# Antibody Fv swaps against ribosomal RNA large subunit methyltransferase H

The target is ribosomal RNA large subunit methyltransferase H from Gammaproteobacteria: MILNHYGIEQKVIKLNLIYIKNSKTKYIKEFENDLITRIKRLIEIKTIPLSHKKKFSSNKELINHEGELFMKELKDIDIFYCFDKEGEKFNSENFSKLIFSQNKTIHLIIGGAFGISADVKTKAKKLISFSDMEFSHEIFRIMLLEQIYRAQCIFTNHPYHQN

The starting Fv, numbered sequentially along each chain: VH: QVQLVQSGAEVKKPGASVKVSCKASGYTFTDADMHWVRQAPGQRLEWMGWIFLGSGYTRYSQKFQDRVTITRDTSTTTAYMELSSLRSEDTAVYYCALDLYSLGTLAFQIWGQGTMVTVSS VL: DIVMTQSPDSLAVSLGERATINCKSSQSLYDELQEKNYLAWYQQKPGQPPNLLIYWASTRASGVPDRFSGSGSGTDFTLTISSLQAEDVAVYYCHQSYTVQDTFGGGTKVEIK

All structures and binding effects here are predicted by computation, not measured.

## 1. Heavy-chain G104D

Heavy-chain G104, in CDR-H3, only grazes target T37. When G104D is applied, predicted binding weakens. The mutant has no reliable pose to inspect, but its new negative charge may be repelled by nearby target D34.

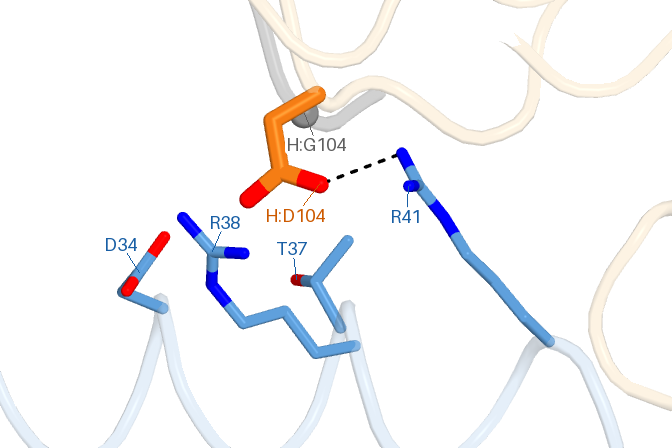
Heavy-chain G104D near target D34, T37, R38 and R41, with the old side chain gray, the new one orange and target residues blue. In every panel, a dashed line is a polar contact in that particular model; the text follows the consensus of the predictions, so the two can differ.

## 2. Heavy-chain Y57R

Heavy-chain Y57, in CDR-H2, packs against target L42, F155 and T156. Swap in Y57R and the Fv is predicted to be a far weaker binder. Its placement becomes uncertain. This largely nonpolar patch probably suits a broad aromatic ring better than a flexible, charged side chain.

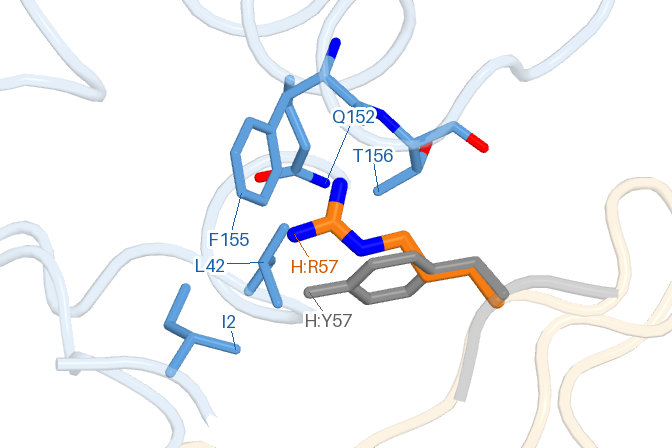
Heavy-chain Y57R, laid onto the earlier design's pose, near target L42, F155 and T156.

## 3. Light-chain V100W

Light-chain V100, in CDR-L3, sits against target V12, L42 and E44, and its backbone hydrogen-bonds to E44. Of the best design so far and the V100W mutant, neither is clearly the better predicted binder.

The tryptophan touches target R41 and E44, giving up the other contacts. Heavy-chain H35 and W50 gain packing on R41, while heavy-chain D33 loses its salt bridge to it. Gains and losses seem to cancel, and valine stays.

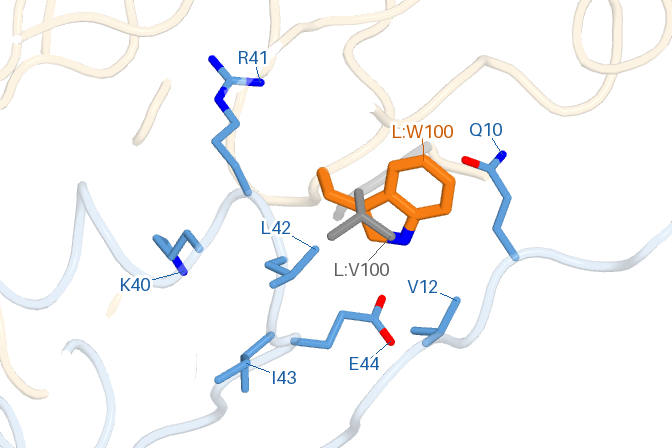
Light-chain V100W near target V12, R41, L42 and E44.

## 4. Light-chain L33A

Light-chain L33, in CDR-L1, nestles among target Y19, E32, I36, T47 and R141, with backbone hydrogen bonds to K24 and T47. The model estimates that L33A greatly diminishes binding. No dependable pose emerges. A lone methyl group likely leaves this pocket between helices and strands underfilled.

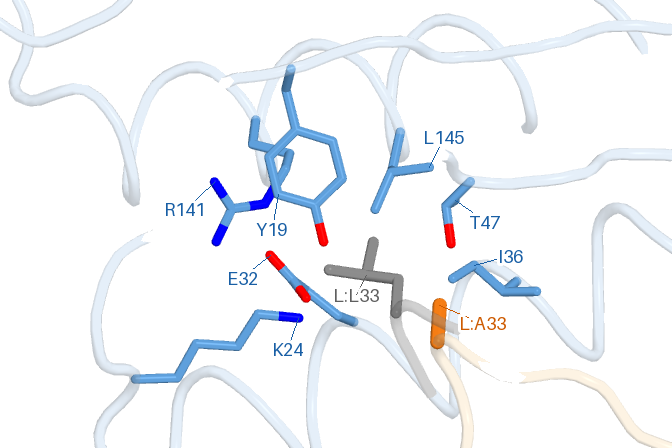
Light-chain L33A near target Y19, E32, I36, T47 and R141.

## 5. Heavy-chain L100W

Heavy-chain L100, in CDR-H3, just brushes target R41. If L100W is applied, predicted binding goes down. The pose is uncertain, and so slight an original contact does not explain the loss. The bulky ring may disturb the loop, whose neighboring D99 and Y101 both engage target R41.

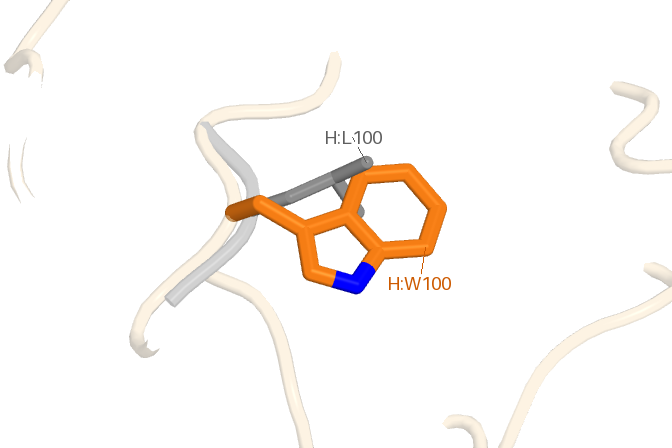
Heavy-chain L100W, with no target residue close enough to be drawn.

## 6. Light-chain L33R

Light-chain L33 fills the pocket lined by target Y19, E32, I36, T47 and R141. With L33R, predicted binding is sharply diminished. The model cannot place the mutant reliably. Arginine would put a long, positive side chain beside target R141, so the pocket probably needs a nonpolar fit as well as bulk.

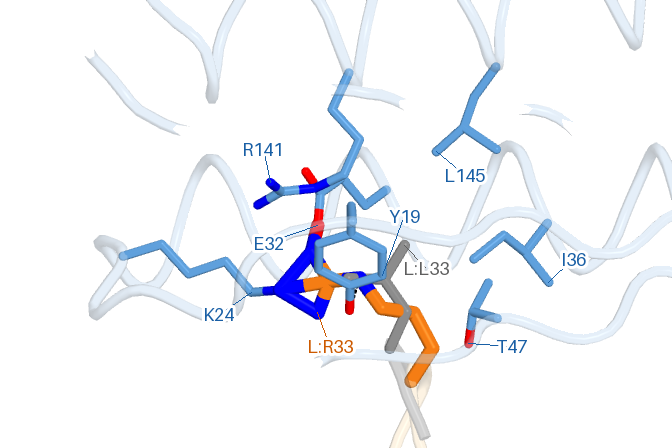
Light-chain L33R near target Y19, K24, E32, I36 and R141.

## 7. Light-chain E32L

Light-chain E32, in CDR-L1, rests on target P49 and makes a backbone hydrogen bond to T47. When E32L is applied, binding is expected to weaken greatly. No trustworthy pose results. Leucine has the same backbone groups, so the contacts offer little explanation, but this spot may prefer a polar side chain.

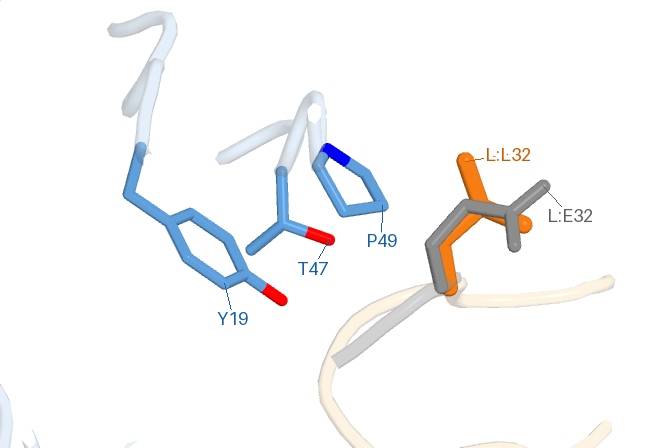
Light-chain E32L near target Y19, T47 and P49.

## 8. Light-chain E32Q

The same light-chain E32 touches target P49 and bonds to T47 through its backbone. Swap in E32Q and the Fv is predicted to bind about as well as the best design so far.

Glutamine keeps the P49 contact but not the T47 bond, and heavy-chain W50 and F52 lose some packing. Set beside leucine, this suggests that polarity or shape matters more here than charge. Glutamate stays.

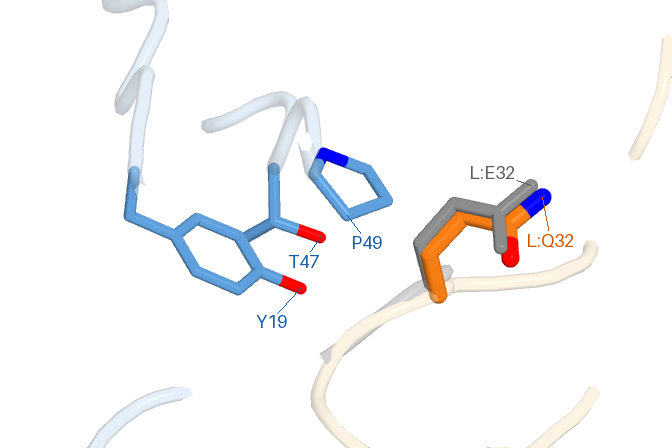
Light-chain E32Q near target Y19, T47 and P49.

## 9. Light-chain K36L

Light-chain K36, in CDR-L1, makes only glancing contact with target N33. Of the best design so far and the K36L mutant, the better predicted binder is the mutant, by a wide margin.

Leucine touches N33 just as lightly, so the contacts do not explain the gain. Removing a positive charge may help near a target face rich in lysine and arginine, or leucine may steady the loop. K36L is carried forward.

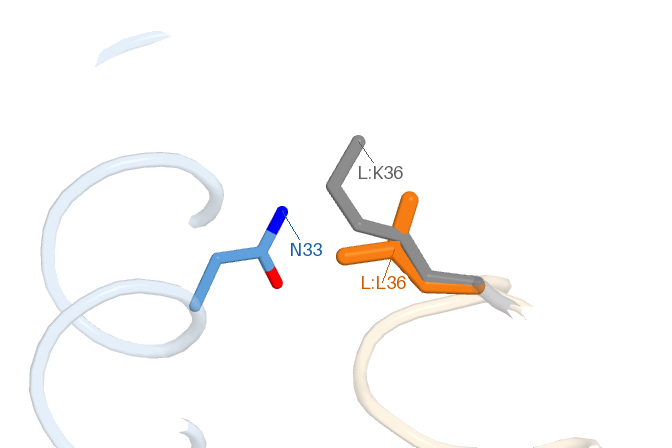
Light-chain K36L near target N33.

## 10. Heavy-chain Y57I

Heavy-chain Y57 lies across target L42, F155 and T156. The model estimates that Y57I reduces binding severely.

Isoleucine keeps L42 and T156 but loses F155. Hydrogen bonds from heavy-chain S55 to target T156, heavy-chain R59 to target K11 and light-chain V100 to target E44 also go, though R59 finds the backbone of target L42. Taken with arginine, this suggests that the patch needs the ring's breadth, beyond simple hydrophobicity.

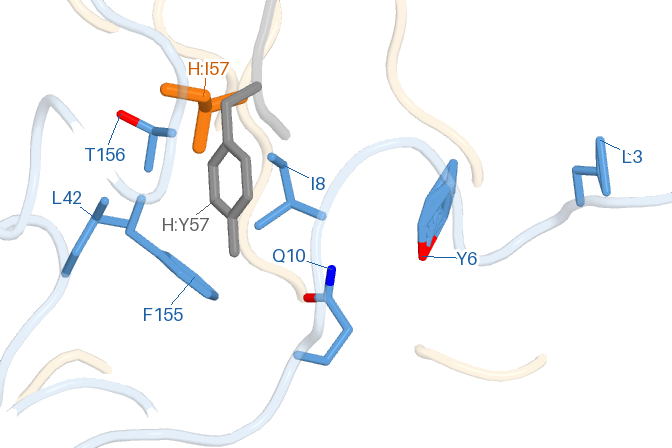
Heavy-chain Y57I near target Y6, L42, F155 and T156.

## 11. Light-chain L33I

Light-chain L33 occupies the pocket between target Y19, E32, I36, T47 and R141. If L33I is applied, predicted binding falls steeply. The mutant lacks a credible pose. Isoleucine matches leucine in size but branches closer to the backbone, which may spoil the fit or strain the backbone bonds to target K24 and T47.

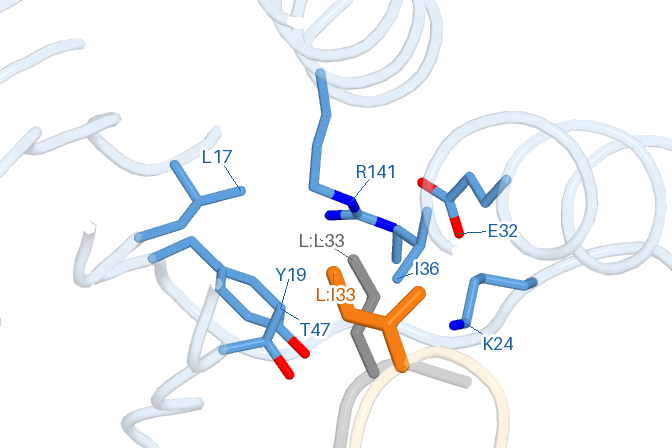
Light-chain L33I near target Y19, K24, I36, T47 and R141.

## 12. Heavy-chain G104N

In the best design so far, heavy-chain G104 skims target T37 and R41. With G104N, predicted binding is enhanced.

Asparagine packs against T37 and hydrogen-bonds to R41 and to both the backbone and side chain of target D34. Its neutral amide can donate and accept hydrogen bonds, whereas aspartate only accepts and would face a like charge on D34. That probably separates these similarly sized swaps. G104N is carried forward alongside light-chain K36L.

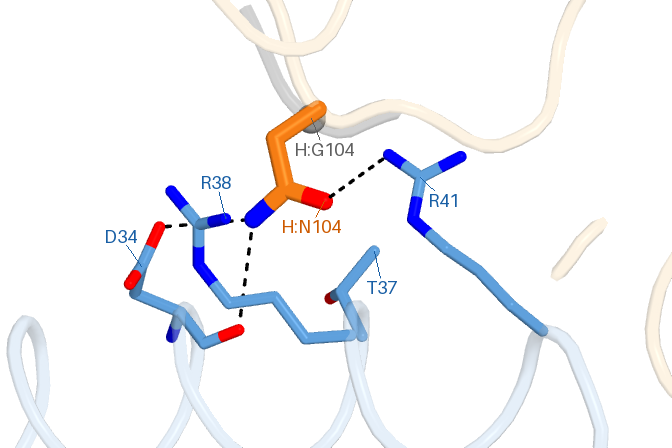
Heavy-chain G104N near target D34, T37, R38 and R41.

## 13. Light-chain D31E

Light-chain D31, in CDR-L1, packs against target K40 and T47, with a salt bridge to the first and a hydrogen bond to the second. When D31E is applied, predicted binding persists almost unchanged.

The longer glutamate gives up K40, touches target I36 and bonds to both the backbone and side chain of T47. Light-chain Y98 gains a backbone bond to K40, while light-chain E32 loses its own to T47. The exchange appears even, and aspartate stays.

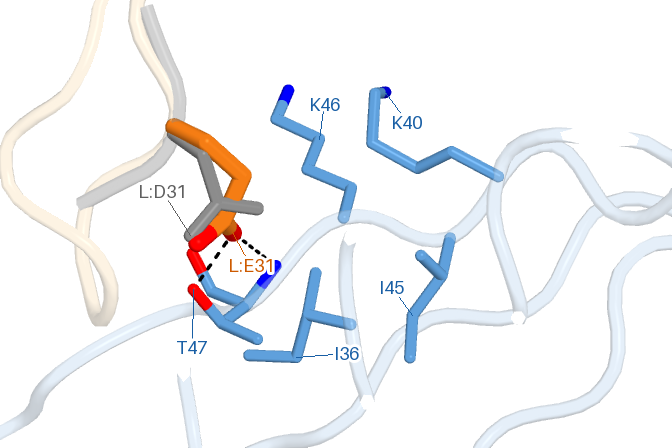
Light-chain D31E near target I36, K40 and T47.

## 14. Heavy-chain R59K

Heavy-chain R59, in CDR-H2, leans on target Q10 and hydrogen-bonds to the backbone of K11. Swap in R59K and the Fv ends up a weaker predicted binder.

Lysine keeps the K11 bond, but both it and heavy-chain Y60 lose their packing on Q10. The charge is unchanged, so arginine's flat guanidinium group is probably what fits this target loop.

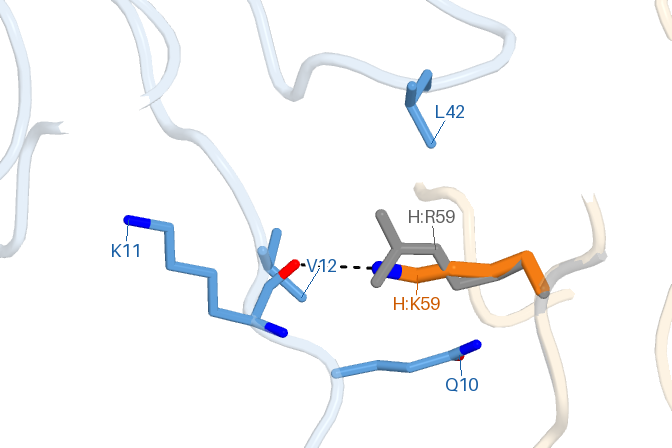
Heavy-chain R59K near target Q10, K11, V12 and L42.

## 15. Heavy-chain T58A

Heavy-chain T58, in CDR-H2, lightly touches target N4 and Q10. Between the best design so far and the T58A mutant, the prediction has no clear preference. Alanine keeps only a faint contact with Q10, suggesting that threonine's hydroxyl contributes little. The swap is not kept.

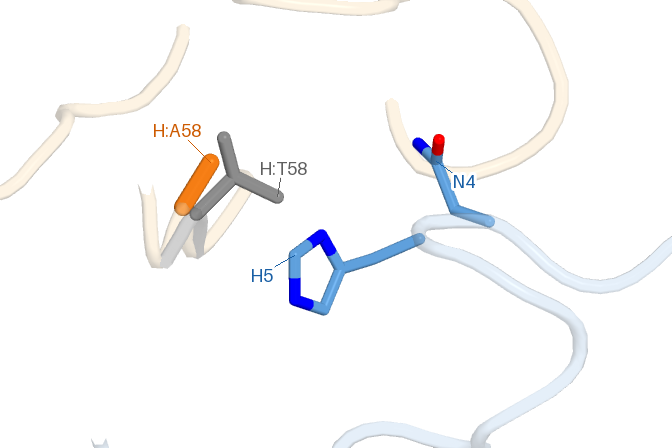
Heavy-chain T58A near target N4 and H5.

## 16. Heavy-chain T58L

Heavy-chain T58 again starts with marginal contacts to target N4 and Q10. The model estimates that T58L makes little difference to binding.

Leucine reaches target Y6, and heavy-chain T69 picks up target H5, while heavy-chain F52 loses target T156. Extra packing at this edge seems to bring no net benefit, so threonine stays.

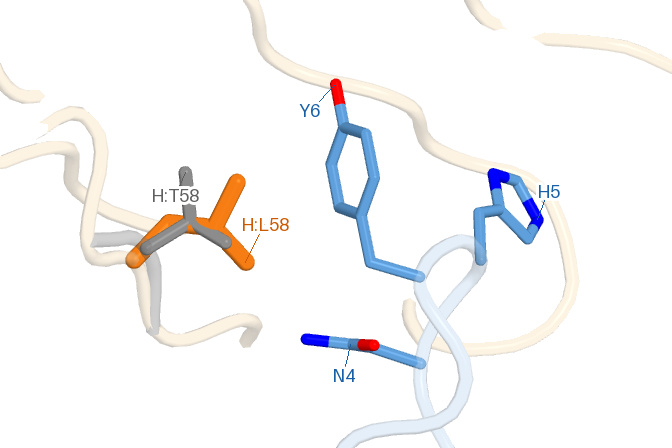
Heavy-chain T58L near target N4, H5 and Y6.

## 17. Heavy-chain T58G

Heavy-chain T58 is only just within reach of target N4 and Q10. If T58G is applied, predicted binding stays roughly flat.

Glycine makes no lasting target contact, though heavy-chain Y60 gains packing on N4. With glycine, alanine and leucine all tolerated, this side chain probably carries little of the interface. Threonine is retained.

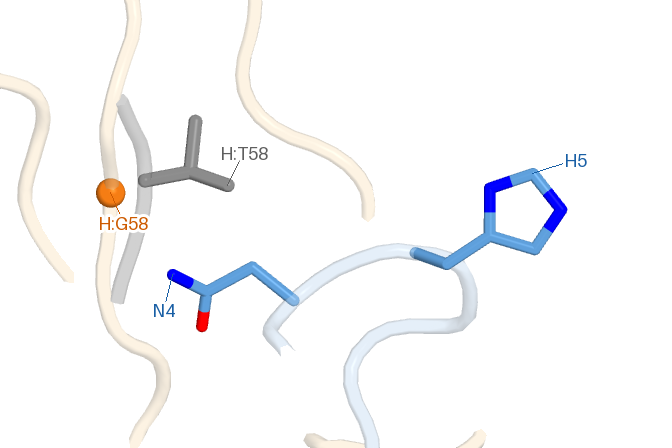
Heavy-chain T58G near target N4 and H5.

## What this target wants from a binder

The best design overall is light-chain K36L + heavy-chain G104N. It has a confidently modelled interface and is predicted to bind far better than the starting Fv.

Its sequence: VH: QVQLVQSGAEVKKPGASVKVSCKASGYTFTDADMHWVRQAPGQRLEWMGWIFLGSGYTRYSQKFQDRVTITRDTSTTTAYMELSSLRSEDTAVYYCALDLYSLNTLAFQIWGQGTMVTVSS VL: DIVMTQSPDSLAVSLGERATINCKSSQSLYDELQELNYLAWYQQKPGQPPNLLIYWASTRASGVPDRFSGSGSGTDFTLTISSLQAEDVAVYYCHQSYTVQDTFGGGTKVEIK

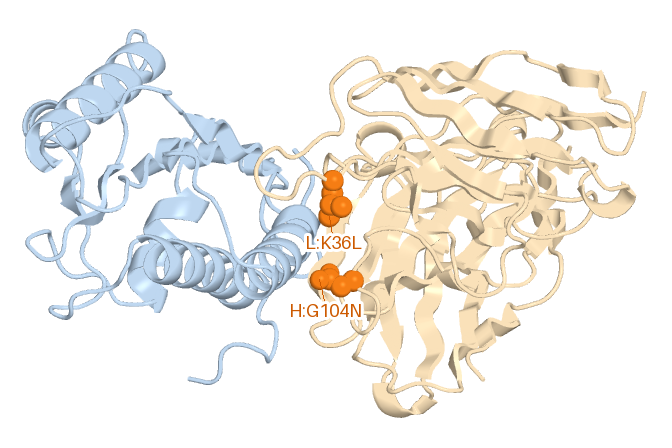
The final complex, with the target pale blue, the binder pale orange and the side chains that differ from the start as orange spheres.

On the light chain, the predictions favor leucine at 33, in the pocket around target Y19 and I36, and a polar glutamate or glutamine at 32. Leucine is preferred to lysine at 36, for reasons the contacts do not reveal.

On the heavy chain, they favor tyrosine at 57 across target L42, F155 and T156, arginine at 59 against target Q10 and K11, and a neutral amide at 104 linking target D34 and R41. R41 also forms salt bridges with heavy-chain D33 and D99 and packs against heavy-chain Y101 and L106, though none of those four was swapped.

Heavy-chain 58 and light-chain 31 and 100 tolerate the swaps tried, with no predicted gain. The predictions argue against shrinking, charging or rebranching light-chain L33, and against leucine at light-chain 32. On the heavy chain, they discourage removing the ring at 57, lysine at 59, tryptophan at 100 and a negative charge at 104.